# Editing a minibinder against a bacterial hydrogenase maturation protease

The target was a bacterial hydrogenase maturation protease.

Target sequence: MIPNQEKNTQPSVLVIGYGNTLRSDDGVGQQVATLVEEWKLPYIRSYAVHQLTPELAAELATVQRAIFIDAYPESTTVQVYPLTDEVPETTNCLGHTSNPRSLLTLAKQVYGVAPAAWWVLIPAVNFDFGEQFSPTTQAAIAVALEKIKQLVSEF

Starting binder: RRIRFYPLSFEERLKQVIIVLIKVREKIRRLIDDDDDDDNEEKVRKLKRILIIFLILFFKDFIEYLEEEEREER

Predicted complex (target, then binder):
Amino acid sequence: MIPNQEKNTQPSVLVIGYGNTLRSDDGVGQQVATLVEEWKLPYIRSYAVHQLTPELAAELATVQRAIFIDAYPESTTVQVYPLTDEVPETTNCLGHTSNPRSLLTLAKQVYGVAPAAWWVLIPAVNFDFGEQFSPTTQAAIAVALEKIKQLVSEF
Amino acid sequence: RRIRFYPLSFEERLKQVIIVLIKVREKIRRLIDDDDDDDNEEKVRKLKRILIIFLILFFKDFIEYLEEEEREER
């Protein structure tokens, strides 16, 4: 038996689910982030926020991996994209004002480091005022959780 | 007690945004002072644009937060 005295209480993974919980499917990123936090994994910190805002850059500079979770109206399936510095953001997404790539740029420029990151995009069809998910979005939550589990368990 | 999945109160978020603004200003100063050519002007412009976009998102989040509180009171 070899006791391991490492300070392994700091998270190595930051999950950020974002969106407006009062606009039906647009709240799904926050719901998934809440479910990830309930996994109670000490190496994962999971935040549910309304928007990607600049103060998150400090948190991003402290972790090795980041996973951004958002509603995505232009697909019917959960999409996972690596956020390398070579992925163009020129695809037109009129409903997407937040861009995690720009937040990672801010972290790199201000704090000198940014994590490896992924964008988990959950199909969304209804953005009316309300707190219920459409059947499409509801069904995609379990798929998103499986993909996030693969991303954080990869070694 | 409270749900801990929302990391900071709005007041705490504002304090952190101010810190980011200060650090961006310091980065811009270094880019200007260390400018051997025009490439640093492009970096400064990009950084300013990113900052402006995120400041807009921050204040939009504040307005939506106020609207959500009005609905909860109703």
């Amino acid at each position: 038996m070899i006791p391991n005295q490492e300070k392994n209480t700091q998270p190595s993974v930051l999950v950020i689910g974002y969106g407006n919980t009062l606009r039906s499917d647009d709240g799904v990123g926050q719901q998934v982030a809440t479910l990830v936090e309930e996994w109670k994994l000490p190496y994962i910190r999971s935040y549910a926020v309304h928007q990607l805002t600049p103060e998150l850059a400090a948190e991003l500079a402290t972790v090795q991996r980041a996973i951004f979770i958002d509603a995505y109206p232009e697909s019917t399936t959960v999409q996972v994209y690596p956020l390398t510095d070579e992925v163009p953001e020129t695809t037109n997404c009129l409903g997407h004002t937040s861009n995690p790539r720009s937040l990672l740029t801010l972290a790199k420029q201000v704090y000198g480091v940014a994590p490896a990151a992924w964008w988990v995009l959950i199909p969304a069809v209804n953005f009316d005022f309300g707190e219920q998910f459409s059947p499409t979005t509801q069904a995609a939550i379990a798929v998103a959780l499986e993909k996030i589990k693969q991303l954080v368990s990869e070694f | 007690r409270r749900i801990r999945f929302y990391p900071l109160s709005f007041e705490e978020r504002l304090k952190q945004v101010i810190i980011v603004l200060i650090k961006v200003r310091e980065k811009i100063r270094r880019l200007i002072d260390d400018d051997d050519d025009d490439d640093n002007e492009e970096k400064v412009r990009k950084l300013k644009r990113i900052l402006i976009i995120f400041l807009i998102l921050f204040f939009k989040d504040f307005i939506e937060y106020l609207e959500e509180e009005e609905r909860e009171e109703r």

Every structure and effect described here was predicted by computation, not measured.

## Step 1: D61L

According to the model, D61L likely diminished binding severely. D61, in the binder's second helix, had only grazed the target's loop residues H50 and Q51, yet with leucine the binder could not be placed reliably. A hydrophobic side chain may suit this polar spot poorly. The starting design remained the reference.

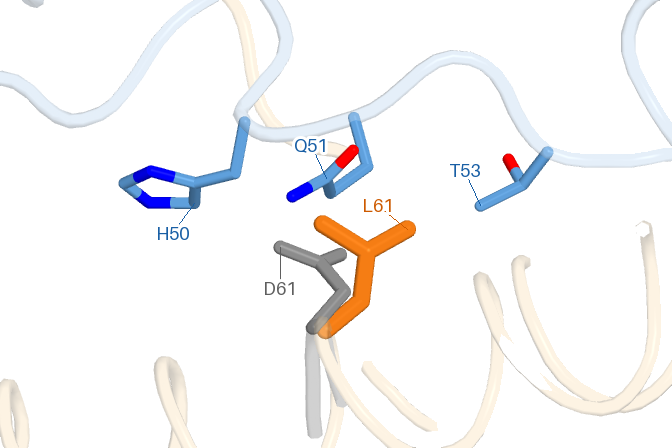
D61L is overlaid on the earlier pose near target H50, Q51 and T53, with the old side chain gray, the new one orange and target residues blue. Throughout, dashed lines are the polar contacts of just the one model drawn; the text goes by what most predictions agree on, which may be fewer bonds.

## Step 2: L57A

The binder was changed by L57A, and predicted binding improved. In the second helix, leucine had rested against target Q51 and S98. Alanine kept the Q51 contact and added a backbone hydrogen bond to it, while binder I53 took up S98. The smaller side chain probably let the helix settle closer to the target's loop. This variant became the reference.

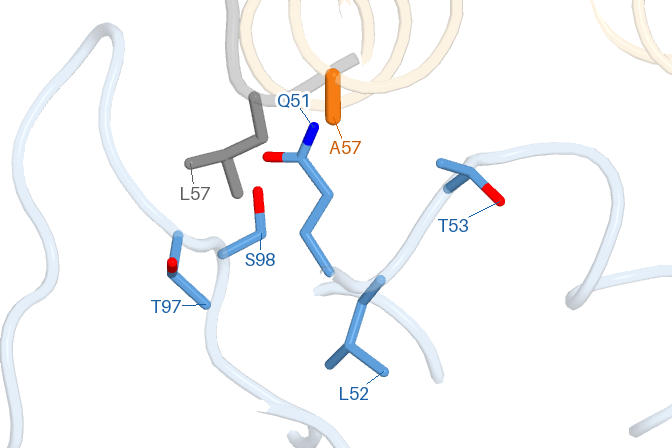
L57A is shown with target Q51, T53 and S98.

## Step 3: Y6D

With Y6D, the binder's affinity was expected to hold steady. Tyrosine, in the binder's opening loop, had lain against target Y47, V49 and L56, whereas aspartate made no lasting contact. That packing apparently contributed little in this design. The reference was unchanged.

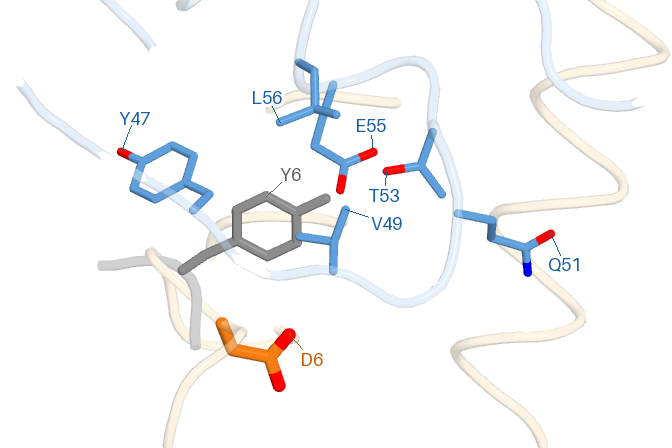
Y6D is shown with target Y47, V49 and L56.

## Step 4: R13I

R13I came out as a large loss for predicted binding. R13, in the first helix, had lain against target E55 and formed a salt bridge with it. Isoleucine has neither the charge nor the reach for that pairing, which may explain why the model found no convincing placement. Arginine stayed.

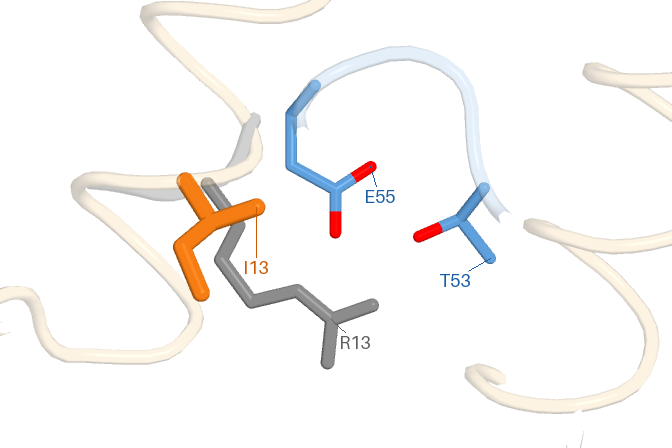
R13I is overlaid on the earlier pose beside target T53 and E55.

## Step 5: Q16L and I19D

By the model's account, Q16L and I19D together likely enhanced binding. Both lay in the first helix. Leucine leaned on target E55 as glutamine had, while aspartate turned a marginal contact with target Y111 into a hydrogen bond. A carboxylate is a good partner for a tyrosine hydroxyl, but neither edit was tested alone. Both entered the reference.

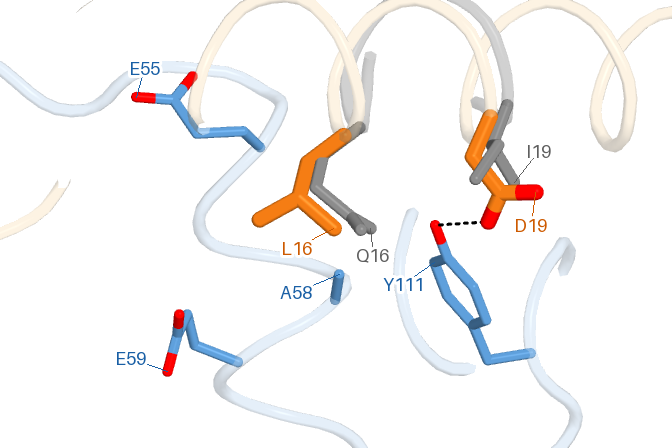
Q16L and I19D are shown with target E55, A58 and Y111.

## Step 6: V20N and D61Q

The binder next received V20N and D61Q, and predicted binding was badly impaired. V20, in the first helix, had packed against target Y111, and D61 by now formed a hydrogen bond to target Q51. The variant had no dependable bound arrangement. Putting an amide into a hydrophobic contact, removing the charge at 61, or both could have been responsible. Neither edit was kept.

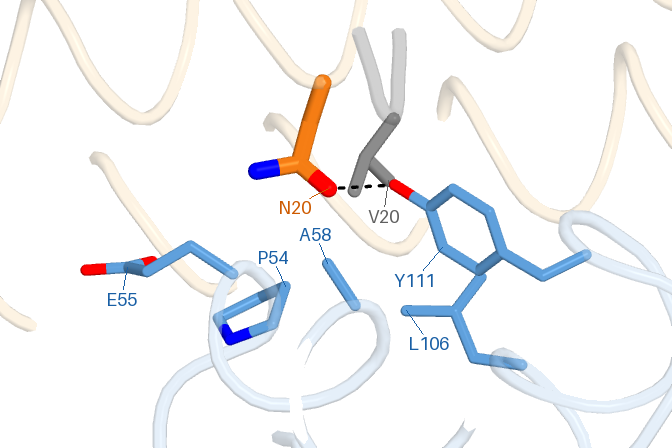
V20N is shown with target P54, L106 and Y111.

## Step 7: Y6L and K27G

Carrying Y6L and K27G, the binder was expected to lose much of its affinity. Y6 had touched target Y47, V49 and L56 and hydrogen-bonded to E55; leucine retained only Y47. Glycine gave up the contact between binder K27 and target Q109, although binder I53 gained one with target T97.

Since Y6D had been tolerated earlier, suspicion fell more on the glycine, which could also loosen the first helix. The pairing left this unproven, and the reference stood.

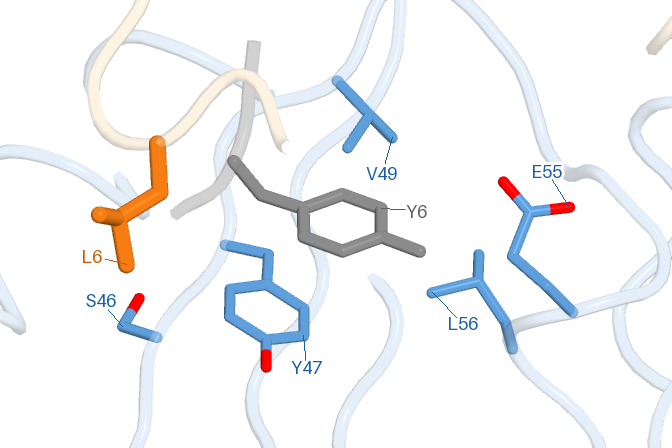
Y6L is shown with target Y47, V49, E55 and L56.

## Step 8: E64D

E64D made no real difference to predicted binding. Glutamate, in the second helix, had just brushed target H50, and the shorter aspartate had no regular partner. The position seemed peripheral, and the edit was not adopted.

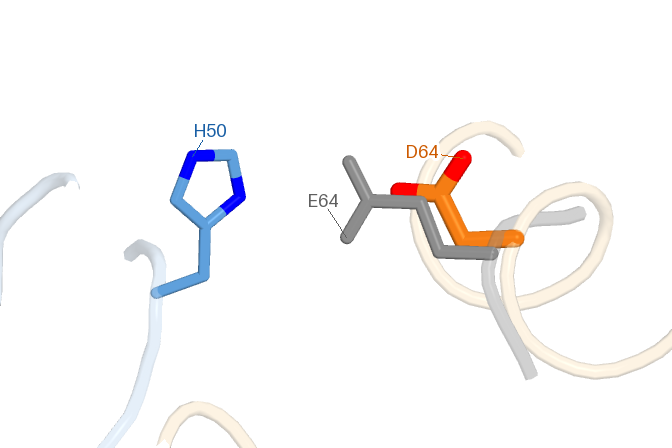
E64D is shown near target H50.

## Step 9: L16Y and F54W

The model indicated that L16Y with F54W likely weakened binding greatly. Tyrosine kept target E55 and added A58. Binder F54, in the second helix, had nestled among target L52, T53, P54, S98, S102 and L103. Tryptophan retained these, reached L106 and hydrogen-bonded to S102, and binder D61 gained a contact with target T53.

Elsewhere, however, binder Y6 lost target Y47, R13 lost its hydrogen bond to target T53, and V17 lost target P54. One or both larger rings may have pushed the first helix out of place, a cost that new local contacts did not repay. Both edits were dropped.

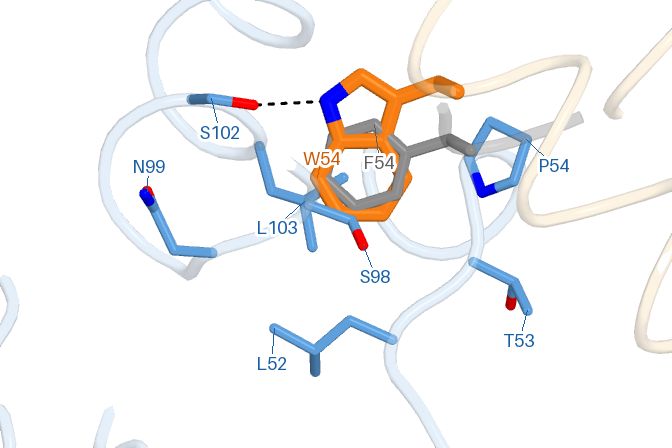
F54W is shown among target L52, P54, S102 and L103.

## Step 10: L47I

The edit L47I was followed by a decline in predicted binding. Leucine, in the second helix, had packed against target Q109. Isoleucine hardly reached it, and binder K27 lost its Q109 contact too. Branching closer to the backbone probably gave the wrong shape despite the equal size. Leucine stayed.

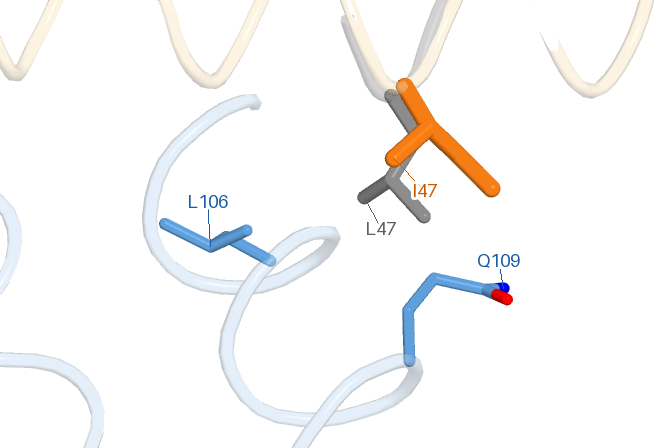
L47I is shown with target L106 and Q109.

## Step 11: F10M and K23R

With F10M and K23R in the first helix, affinity was expected to rise. Neither residue at 10 touched the target consistently. Arginine preserved lysine's packing on target V110 and Y111 and added a hydrogen bond to the V110 backbone. Its guanidinium group suits an exposed carbonyl, making K23R the more plausible contributor, though it was not isolated. Both edits joined the reference.

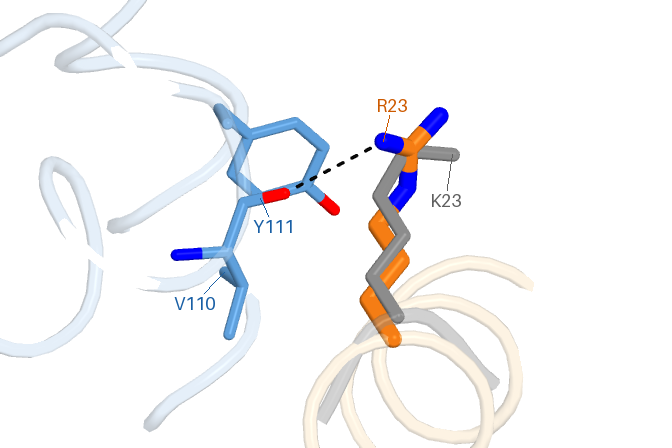
K23R is shown with target V110 and Y111.

## Step 12: V20L

V20L was essentially neutral for predicted binding. Valine had contacted target L106 and Y111, and leucine added V110. Meanwhile, binder V17 lost target E55, D19 lost its hydrogen bond to target Y111, and V24 lost target V110. The extra bulk appeared to trade contacts with its neighbours, so the reference kept valine.

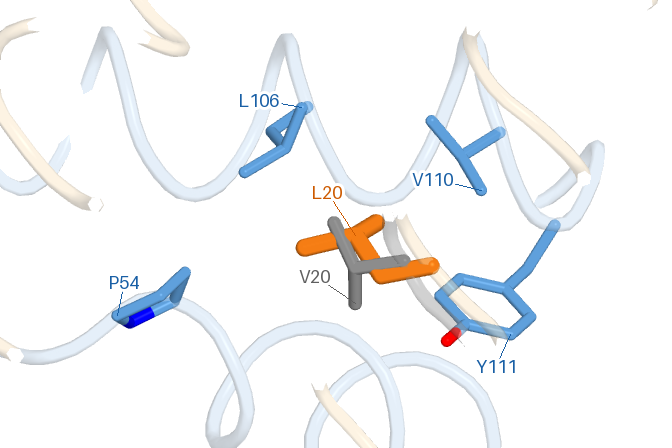
V20L is shown with target L106, V110 and Y111.

## Step 13: K60E

In the model, K60E likely strengthened binding. Lysine, in the second helix, had only skimmed target Q51, whereas glutamate formed a hydrogen bond with it. A carboxylate can accept such a bond from glutamine's amide, which plausibly secured this part of the helix. The variant became the reference.

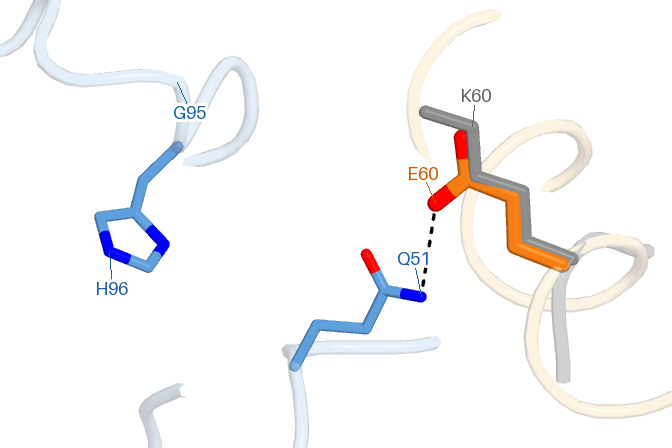
K60E is shown with target Q51, G95 and H96.

## Step 14: K46Q

Introducing K46Q had no net effect on predicted binding. Lysine, in the second helix, had no persistent target contact, and glutamine made only glancing ones with target E89 and T105. These were apparently too faint to matter, and the reference was retained.

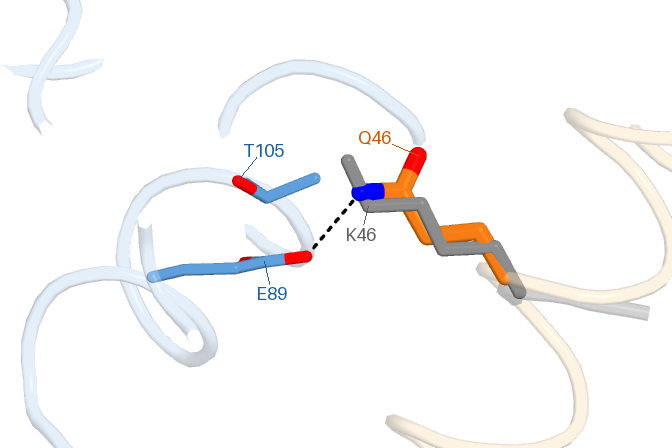
K46Q is shown near target E89 and T105.

## Step 15: R23P and F58Y

With R23P and F58Y, affinity was expected to fall sharply. R23 had supplied packing on target V110 and Y111 and the bond to the V110 backbone, while F58, in the second helix, had rested on target T53 and P54. The model could not settle on a trustworthy complex. Proline would remove arginine's interactions and could kink the first helix, but tyrosine's added hydroxyl might also have fitted poorly. Neither edit was carried forward.

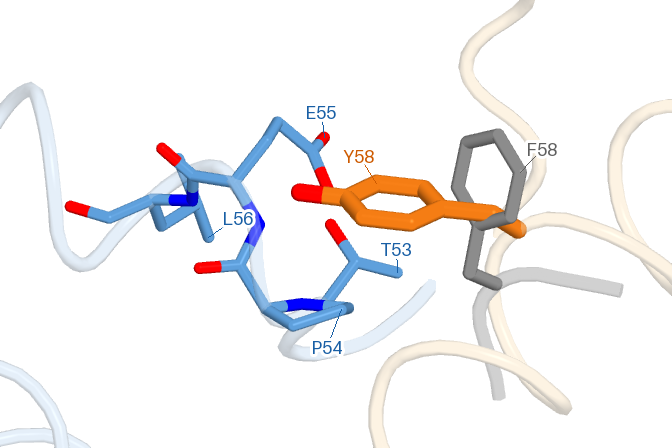
F58Y is overlaid on the earlier pose beside target T53 and P54.

## Step 16: K43T and I50L

K43T with I50L amounted to a loss for predicted binding. Both lay in the second helix. Threonine just reached target Q109, where lysine had made no stable contact. Leucine touched target S102 and T105 as isoleucine had, but binder V20 lost target L106. A small shift between the helices was possible, though the contacts did not establish which edit was responsible. The reference stayed as it was.

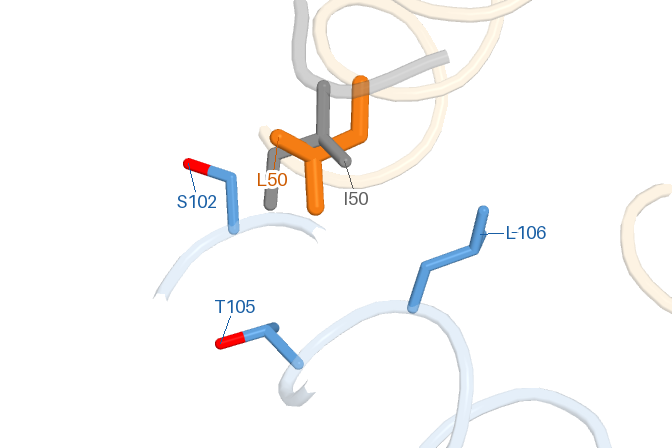
I50L is shown with target S102, T105 and L106.

## What the predictions favor for this target

The best design was the reference from step 13, carrying F10M, Q16L, I19D, K23R, L57A and K60E. Its interface was modelled with confidence, and its predicted binding was far better than the starting design's.

Final binder: RRIRFYPLSMEERLKLVIDVLIRVREKIRRLIDDDDDDDNEEKVRKLKRILIIFLIAFFEDFIEYLEEEEREER

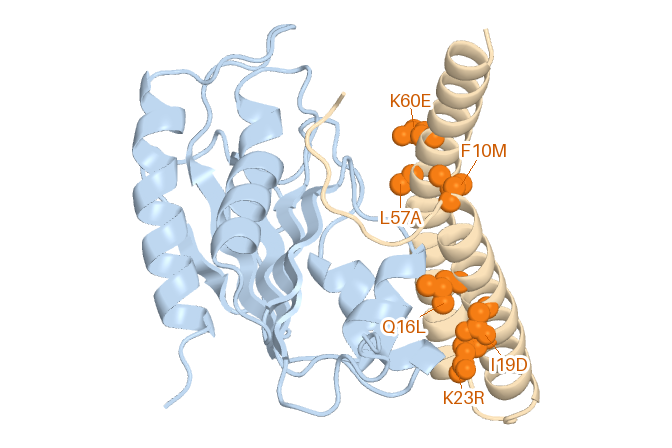
The final complex is shown with the target pale blue, the binder pale orange and the side chains that differ from the start as orange spheres.

The predictions favored a closely fitted hydrophobic centre. Binder F54 sat among target L52, T53, P54, S102 and L103, supported by V17, V20 and F58 around target P54. Binder I50 met target S102 and T105, and leucine was preferred to isoleucine at 47, against target Q109.

Around that centre, they favored specific polar partners. Arginine at binder 13 paired with target E55 and T53. Aspartate at 19 bonded to target Y111 and arginine at 23 to the target's V110 backbone, though each arrived with a second edit. The target's Q51 was best served by a small alanine at binder 57 and acidic side chains at 60 and 61. Binder positions 46 and 64 tolerated the edits tried, as did 6 when edited alone.

The predictions argued against replacing the charged residue at binder 13 or 61 with a hydrophobic one. With less certainty, because the edits came in pairs, they also discouraged glycine or proline in the first helix, a polar residue at 20, and larger rings at 16 and 54. Added contacts were no guarantee of better predicted binding when neighbouring residues lost theirs.